Editing a minibinder against TOFU-6

The target is the embryonic developmental protein TOFU-6 from Caenorhabditis elegans, or possibly one domain of it. The binding site is mainly a surface of beta strands and their neighboring loops, where aromatic side chains lie among polar and positively charged ones.

Target sequence: GPDSMASSSTAYYLKDAGFHIRNIPKAWNDWNLFHVFQNFGKVSYCRVVGQSNDGQVQLGFVNMMSVADADEVRKNLNDGNLIGENFTLKVTDHKNVGGSLLP

Starting design, a helical minibinder of 90 residues: SLMGLFDEAERLIVEVLYKATDEQYEKYITPEFLENAGMLLMAQDRYKLAQRMKAKGISGYALSEEELAEMRQMAENNIRRAQEILRKMQ

This is the structural model for those sequences.
């Protein structure tokens, strides 16, 4: 994506603020993914990684600037999905603390 | 090279995540694996930025020897873990 993905002074990975994204539309780049997550808070890192050999969908990784920003993302998931007008993203939470946010 | 290690790690991570069926994803794709993959991708991008800025003569992005060593270890660990998961999914 844009150079803004390295905007953090340290570019440090923040535990409990990371997500793996599946079912990203094949036409999307880092900027499309960034824009979606920016609706929930500050994004520290965002990258669409490769296309499948099938060419149907893409994968991605997003890290939010703070846990509070990440919690805003979590509040907007519907059974692990982030649903928009023309997309449904499957979101896997990187948080290692089991069950504390989704009993 | 470190760039080569990062590229290989990324390729293997993508292969794992793309090939996994829903059942295999649930069984083998742990939060720890995803966390480590995310950190690797961030490190890869940071390394590429540092190399690009060094070529432009901009010193504010330079990586220390310690940071480069940590990046190498991270890449090697991600390669090893991704290969292990690929083997288990076969």
């Amino acid at each position: 994506g844009p150079d803004s993905m390295a905007s953090s002074s340290t570019a440090y990975y923040l535990k409990d603020a990371g997500f793996h994204i599946r079912n990203i539309p094949k036409a999307w780049n880092d900027w499309n993914l960034f824009h979606v997550f920016q609706n929930f808070g500050k994004v520290s890192y965002c990258r669409v990684v490769g296309q499948s050999n099938d060419g149907q969908v893409q994968l991605g990784f997003v890290n939010m600037m703070s846990v509070a920003d990440a919690d805003e993302v979590r509040k907007n998931l519907n059974d692990g999905n982030l649903i928009g007008e023309n997309f449904t993203l499957k979101v896997t939470d990187h948080k290692n603390v089991g069950g504390s946010l989704l009993p | 090279s470190l760039m080569g290690l990062f590229d290989e790690a990324e390729r293997l991570i993508v292969e794992v995540l793309y090939k996994a069926t829903d059942e295999q994803y649930e069984k083998y794709i742990t939060p720890e694996f995803l966390e480590n993959a995310g950190m690797l991708l961030m490190a890869q991008d940071r390394y590429k930025l540092a190399q690009r800025m060094k070529a432009k003569g901009i010193s504010g992005y330079a990586l220390s020897e310690e940071e480069l060593a940590e990046m190498r270890q991270m890449a090697e660990n991600n390669i090893r873990r991704a290969q292990e998961i690929l083997r288990k999914m076969q």

The structures and outcomes described here are a structural model's predictions, and none has been verified by experiment.

The binder's first helix lies against target H20, R47, V49, F61 and the loop around S52. Its second helix reaches target H20, R22 and T92, and its third runs from H94 across F61 to Y13, Y45 and R47. Each variant is made from the running best, initially the starting design, and compared with it. Edits always refer to binder residues.

Y25Q makes the design less likely to bind, by the model. In the second helix, binder Y25 hydrogen-bonds to target H20 and T92 and rests against H20 and R22. Glutamine keeps only the bond to T92. Tyrosine offers a flat ring and a polar tip together, and a flexible amide apparently replaces just part of that.

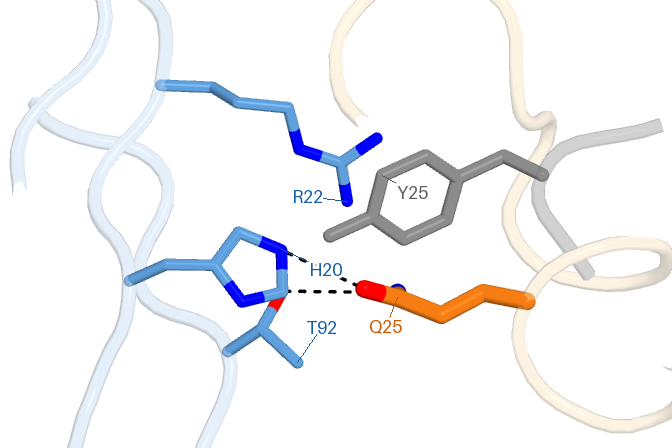
Binder edit Y25Q beside target H20, R22 and T92, with the old side chain in gray, the new one in orange and the target's residues in blue. The close-ups each come from a single predicted structure, whose polar contacts are dashed; some don't hold up in repeat predictions, and the text doesn't count them.

With A37P, the model rates binding far less likely. Proline touches target F61 as alanine did, but the binder shifts, and contacts from binder L34 to target F61 and from binder E35 to target Y13 disappear. Proline lacks the backbone NH that a helix uses for hydrogen bonding, so it may distort the third helix where it crosses the site.

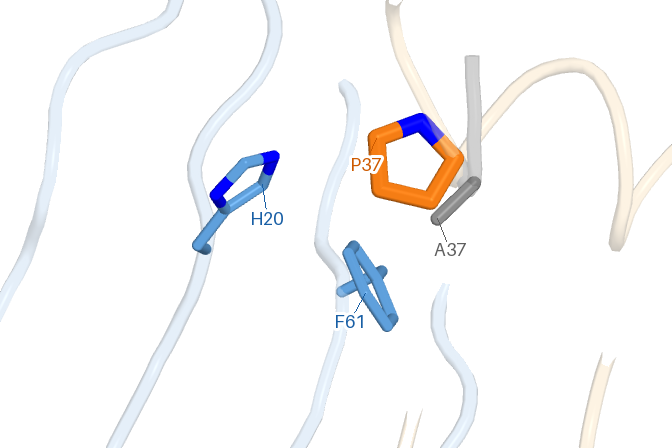
Binder edit A37P with target H20 and F61.

M39V leaves the predicted chance of binding about the same. Valine preserves this third-helix position's contact with target Y13 and adds one with L102. The long methionine side chain seems dispensable, but shortening it brings no clear benefit, and the starting design remains the running best.

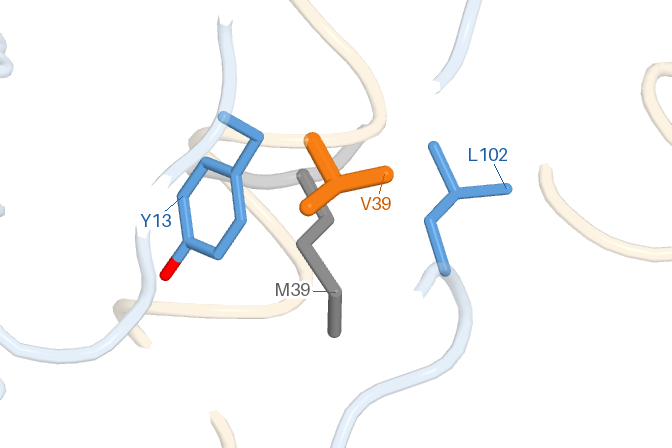
Binder edit M39V with target Y13 and L102.

L34Y+L41F is much less likely to bind, according to the model. Both edits put rings in the third helix. Binder Y34 meets target H20, F61 and H94, as leucine did. Binder F41 still touches target Y45, V49 and F61 and adds R47, while its backbone hydrogen bond moves from Y45 to R47. The contacts do not explain so large a drop. Crowding is possible, though neither edit can be singled out.

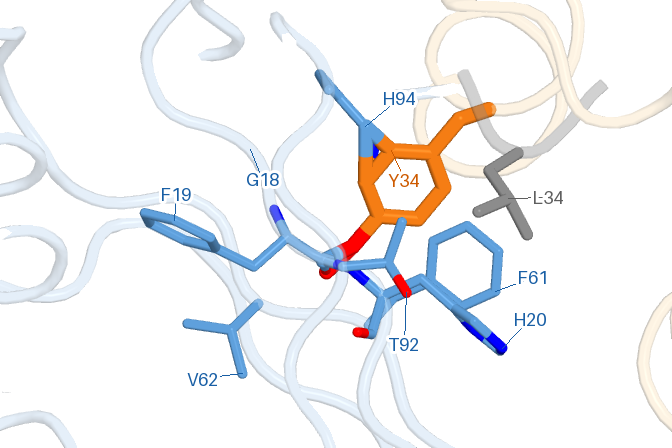
Binder edit L34Y with nearby target residues, including H20, F61, T92 and H94.

P31G+M39I comes out more likely to bind in the model. Binder position 31, early in the third helix, only grazes the target, near H94 and K95 as proline and near H94, V97 and G98 as glycine. Isoleucine at 39 keeps the contact with target Y13. The binder settles into a different position, and its M42 now reaches target N63. Replacing rigid proline might let the helix seat better, but the gain belongs to the pair. Both edits enter the running best.

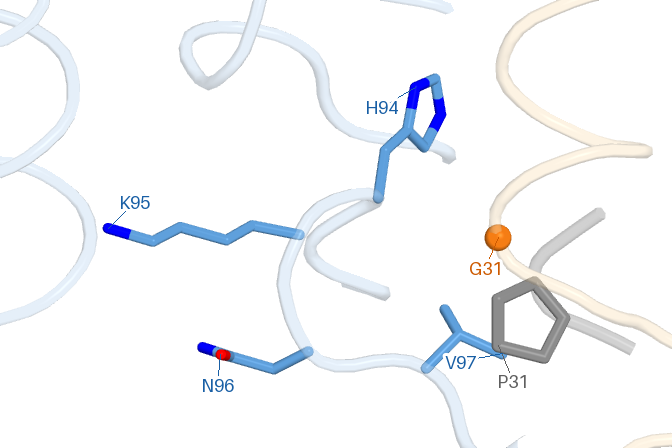
Binder edit P31G with target H94, K95, N96 and V97.

For E26Q+E35A, the modelled likelihood of binding hardly changes. Binder E26, in the second helix, only brushes target L101, and glutamine makes no lasting contact. In the running best, binder E35 hydrogen-bonds to target Y13 and forms a salt bridge with K15, whereas alanine simply rests against K15. These polar contacts may be worth little because water competes for them. The edits are not kept.

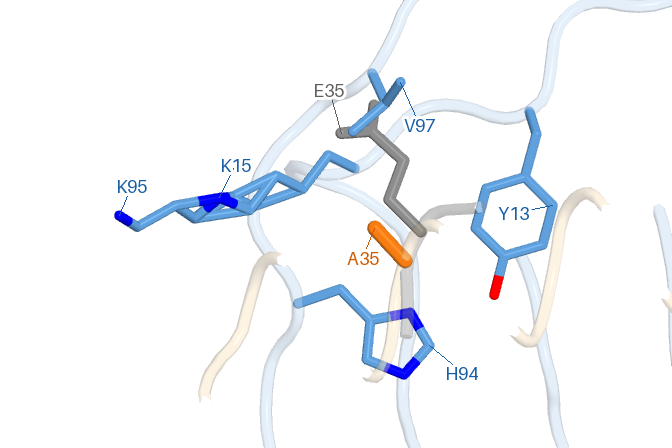
Binder edit E35A with target Y13, K15, H94, K95 and V97.

The model finds I39L+L41Y far less likely to bind. Leucine at 39 still meets target Y13. Tyrosine at 41 adds packing and backbone hydrogen bonds with target Y45 and R47 to leucine's contacts with V49 and F61. Elsewhere, binder V14 loses target V49, L34 loses target T92, and M42 loses target N63. A ring at 41 may push its neighbors out of place, although here too it comes with a second edit.

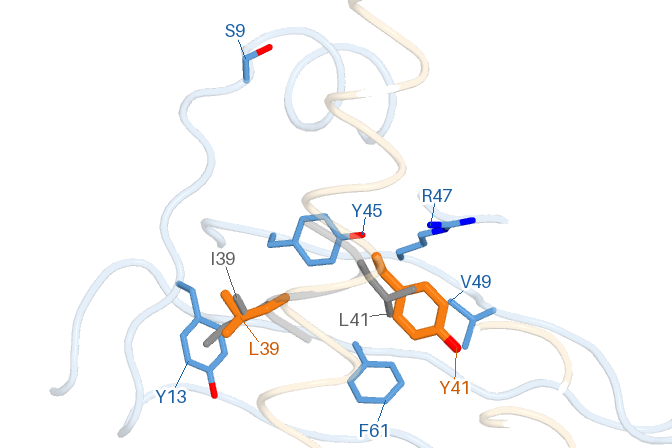
Binder edits I39L and L41Y with target S9, Y13, Y45, R47, V49 and F61.

Y25V sharply lowers the predicted likelihood of binding. All of the tyrosine's hydrogen bonding and packing with target H20, R22 and T92 goes, leaving a glancing contact with V97. Binder L34 also loses target F61. Valine is probably too short to span the gap, and its side chain cannot hydrogen-bond.

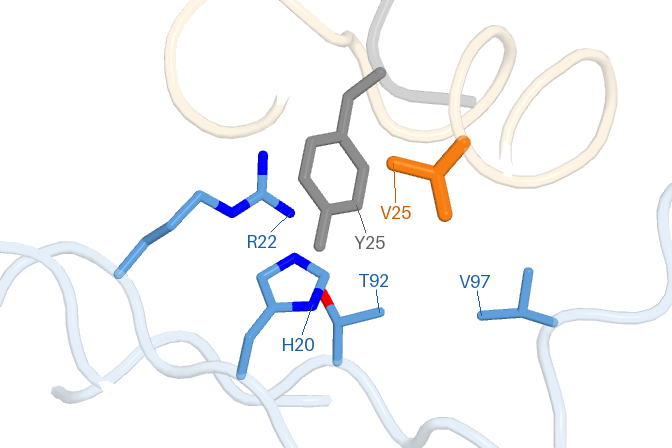
Binder edit Y25V with target H20, R22, T92 and V97.

After L41Q, the design is less likely to bind, by the model. Glutamine still touches target V49 and F61, and it adds a side-chain hydrogen bond to R47 and a backbone one to Y45. However, binder L17 and L34 both lose target F61. A polar amide seems a poor fit in this hydrophobic cluster, even when it finds a partner.

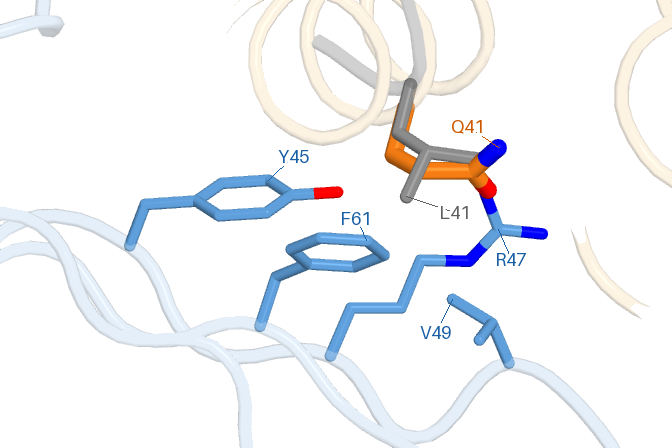
Binder edit L41Q with target Y45, R47, V49 and F61.

Y25M reduces the modelled chance of binding. Methionine rests on target T92 but gives up H20, R22 and the tyrosine's hydrogen bonds. A new backbone hydrogen bond between binder E26 and target G99 does not compensate. Length and hydrophobicity alone appear insufficient at 25, just as glutamine's polarity was.

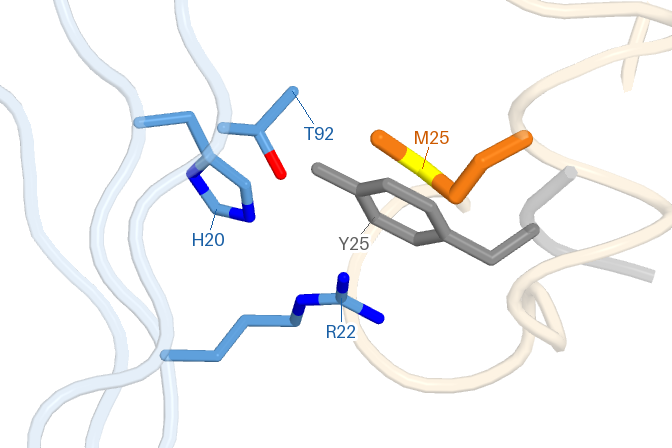
Binder edit Y25M with target H20, R22 and T92.

D45L+K88L is predicted to be less likely to bind. Binder D45, in the third helix, hydrogen-bonds to target Y45 and forms a salt bridge with R47. Leucine trades these for nonpolar contact with Y45. In the fourth helix, binder position 88 goes from no stable contact to skimming target L101 and L102. Losing an acid beside the arginine is the more obvious cost, though it is not tested alone.

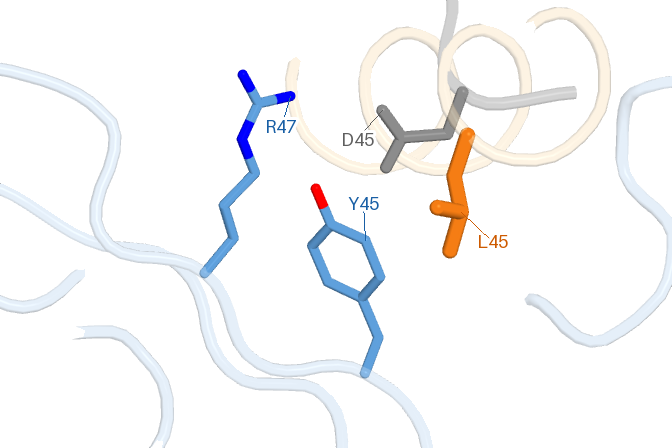
Binder edit D45L with target Y45 and R47.

G38M makes binding more likely, by the model. Glycine, in the third helix, has no side chain and scarcely reaches target F61. Methionine extends to target Y13, G18, Y45, F61, V62 and N63. Its flexible, nonpolar chain appears to fill a vacant hollow among aromatic rings, and it also favors a helix more than glycine does. G38M joins P31G and M39I in the running best.

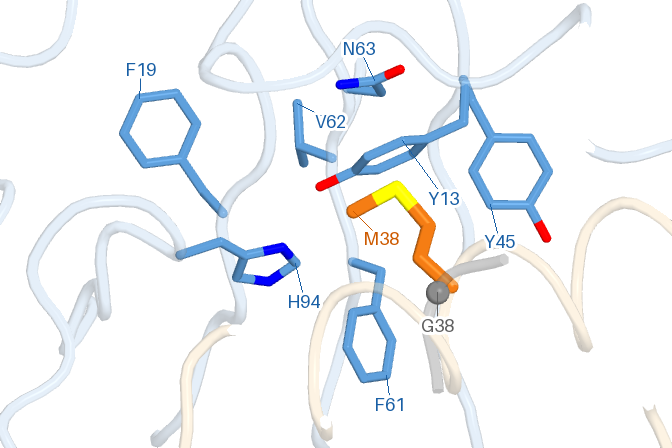
Binder edit G38M with target Y13, F19, Y45, F61, V62, N63 and H94.

With L41S, binding becomes far less likely in the model. Serine hydrogen-bonds to target Y45 and R47 but abandons V49 and F61, and binder L17 and L34 again lose target F61. As with glutamine, new hydrogen bonds do not seem to pay for a disturbed hydrophobic cluster. The larger drop may reflect the space that a small side chain leaves empty.

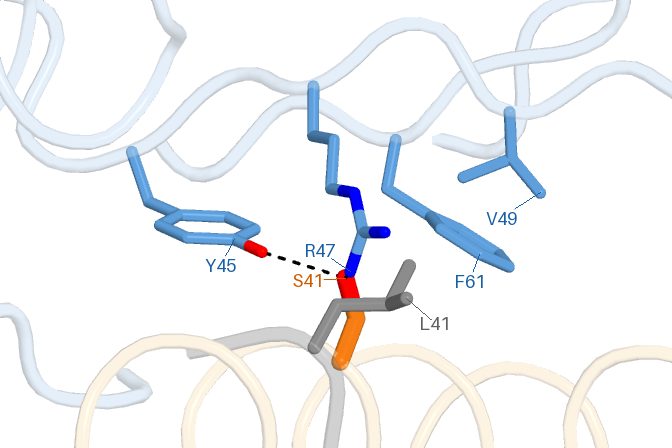
Binder edit L41S with target Y45, R47, V49 and F61.

The model gives Y25E+L34V a much lower chance of binding. Glutamate keeps the hydrogen bonds to target H20 and T92 and forms a salt bridge with R22. Valine at 34 retains target H20, F61 and H94 but no longer reaches T92. The binder moves, and its E35 loses its polar contacts with target Y13 and K15. Removing the ring and shortening the nearby leucine may leave the area underfilled despite the matched charge, but their shares cannot be separated.

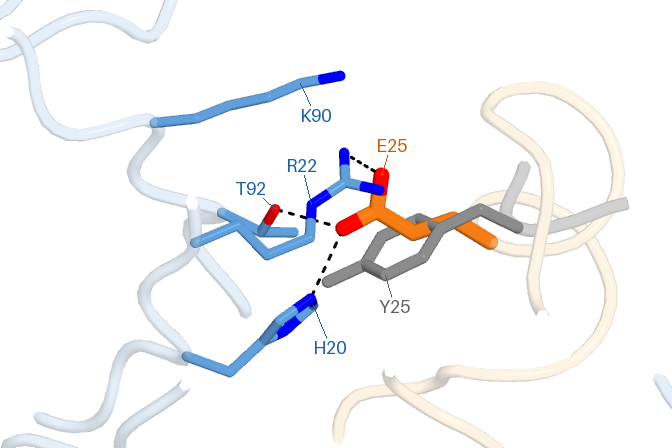
Binder edit Y25E with target H20, R22, K90 and T92.

A37G+R46W is less likely to bind, the model suggests. Glycine gives up the contact that binder A37 makes with target F61. Further along the third helix, tryptophan reaches target M5, where arginine had no consistent partner. That peripheral contact may be a poor exchange for a central methyl group, and glycine may loosen the helix, but either edit could be responsible.

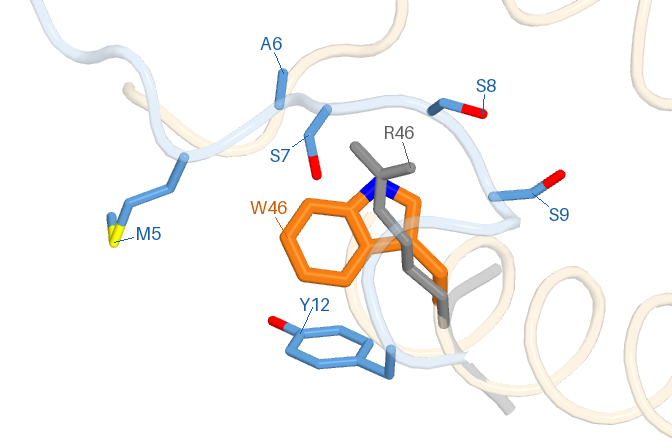
Binder edit R46W with target M5, A6, S7, S8, S9 and Y12.

E26R+I39F brings a large fall in the modelled likelihood of binding. Binder position 26 only brushes target G98 and G99, before and after its charge is reversed. Phenylalanine at 39 keeps target Y13 and adds T10, while binder M42 loses target N63. That contact also vanished with E26Q+E35A at no clear cost, so these changes leave the size of the fall unexplained.

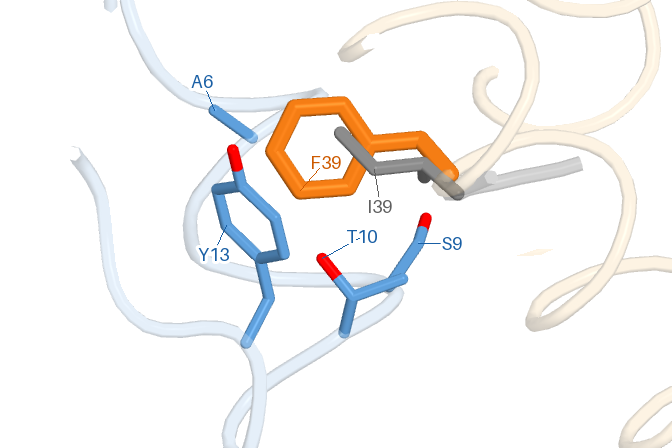
Binder edit I39F with target A6, S9, T10 and Y13.

S59E is about as likely to bind as the running best, by the model. The position lies in a binder loop, and neither serine nor glutamate holds any contact with the target. The added charge presumably just meets solvent, and the edit is not kept.

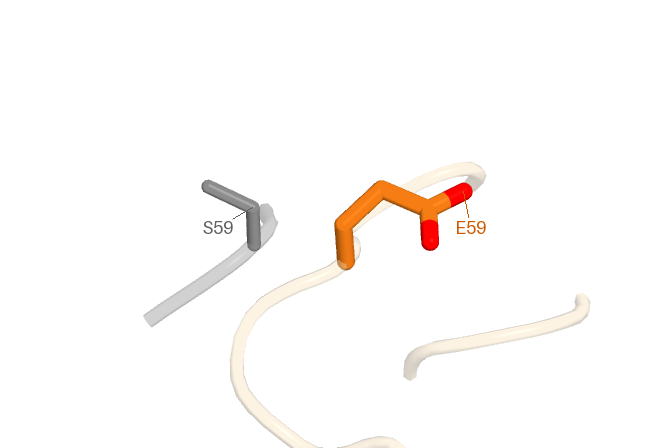
Binder edit S59E, with no target residue near enough to be shown.

The best design overall carries P31G+G38M+M39I. The model finds it far more likely to bind than the starting design and is confident in its interface.

Final design: SLMGLFDEAERLIVEVLYKATDEQYEKYITGEFLENAMILLMAQDRYKLAQRMKAKGISGYALSEEELAEMRQMAENNIRRAQEILRKMQ

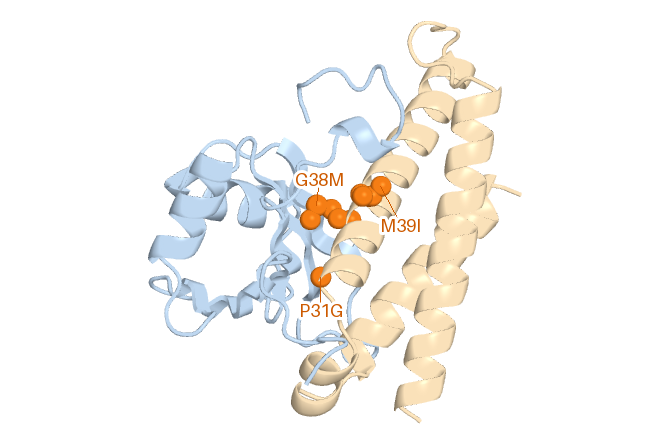
The whole final complex, with the target in pale blue, the binder in pale orange and the side chains that differ from the start as orange spheres.

For this target, the predictions favor a closely fitted hydrophobic center around target F61, formed by binder L17, L34, A37, M38 and L41. Methionine at 38 gives the one gain traceable to a single edit, apparently by filling space beside target Y13 and Y45. Position 41 does best with a medium-sized aliphatic side chain: polar replacements lower the predicted chance of binding, as do both pairs that put a ring there. At 25, tyrosine is favored over every replacement tried, probably because it both packs and hydrogen-bonds around target H20, R22 and T92.

Around this center, the favored design places binder M42 against target Y12 and Y13, the aliphatic I39 against target Y13, and glycine at 31, whose benefit is seen only together with I39. Binder E10 and D45 offer acids to target R47, binder D22 pairs with target R22 and K90, and binder V14 and Y18 cover target V49 and the loop around S52. Of these last contacts only D45 is edited, and only in a pair.

The predictions argue against proline at 37, against removing the ring at 25, and against trading hydrophobic fit near target F61 for extra hydrogen bonds. On this surface, they favor filling empty space while leaving the existing packing in place.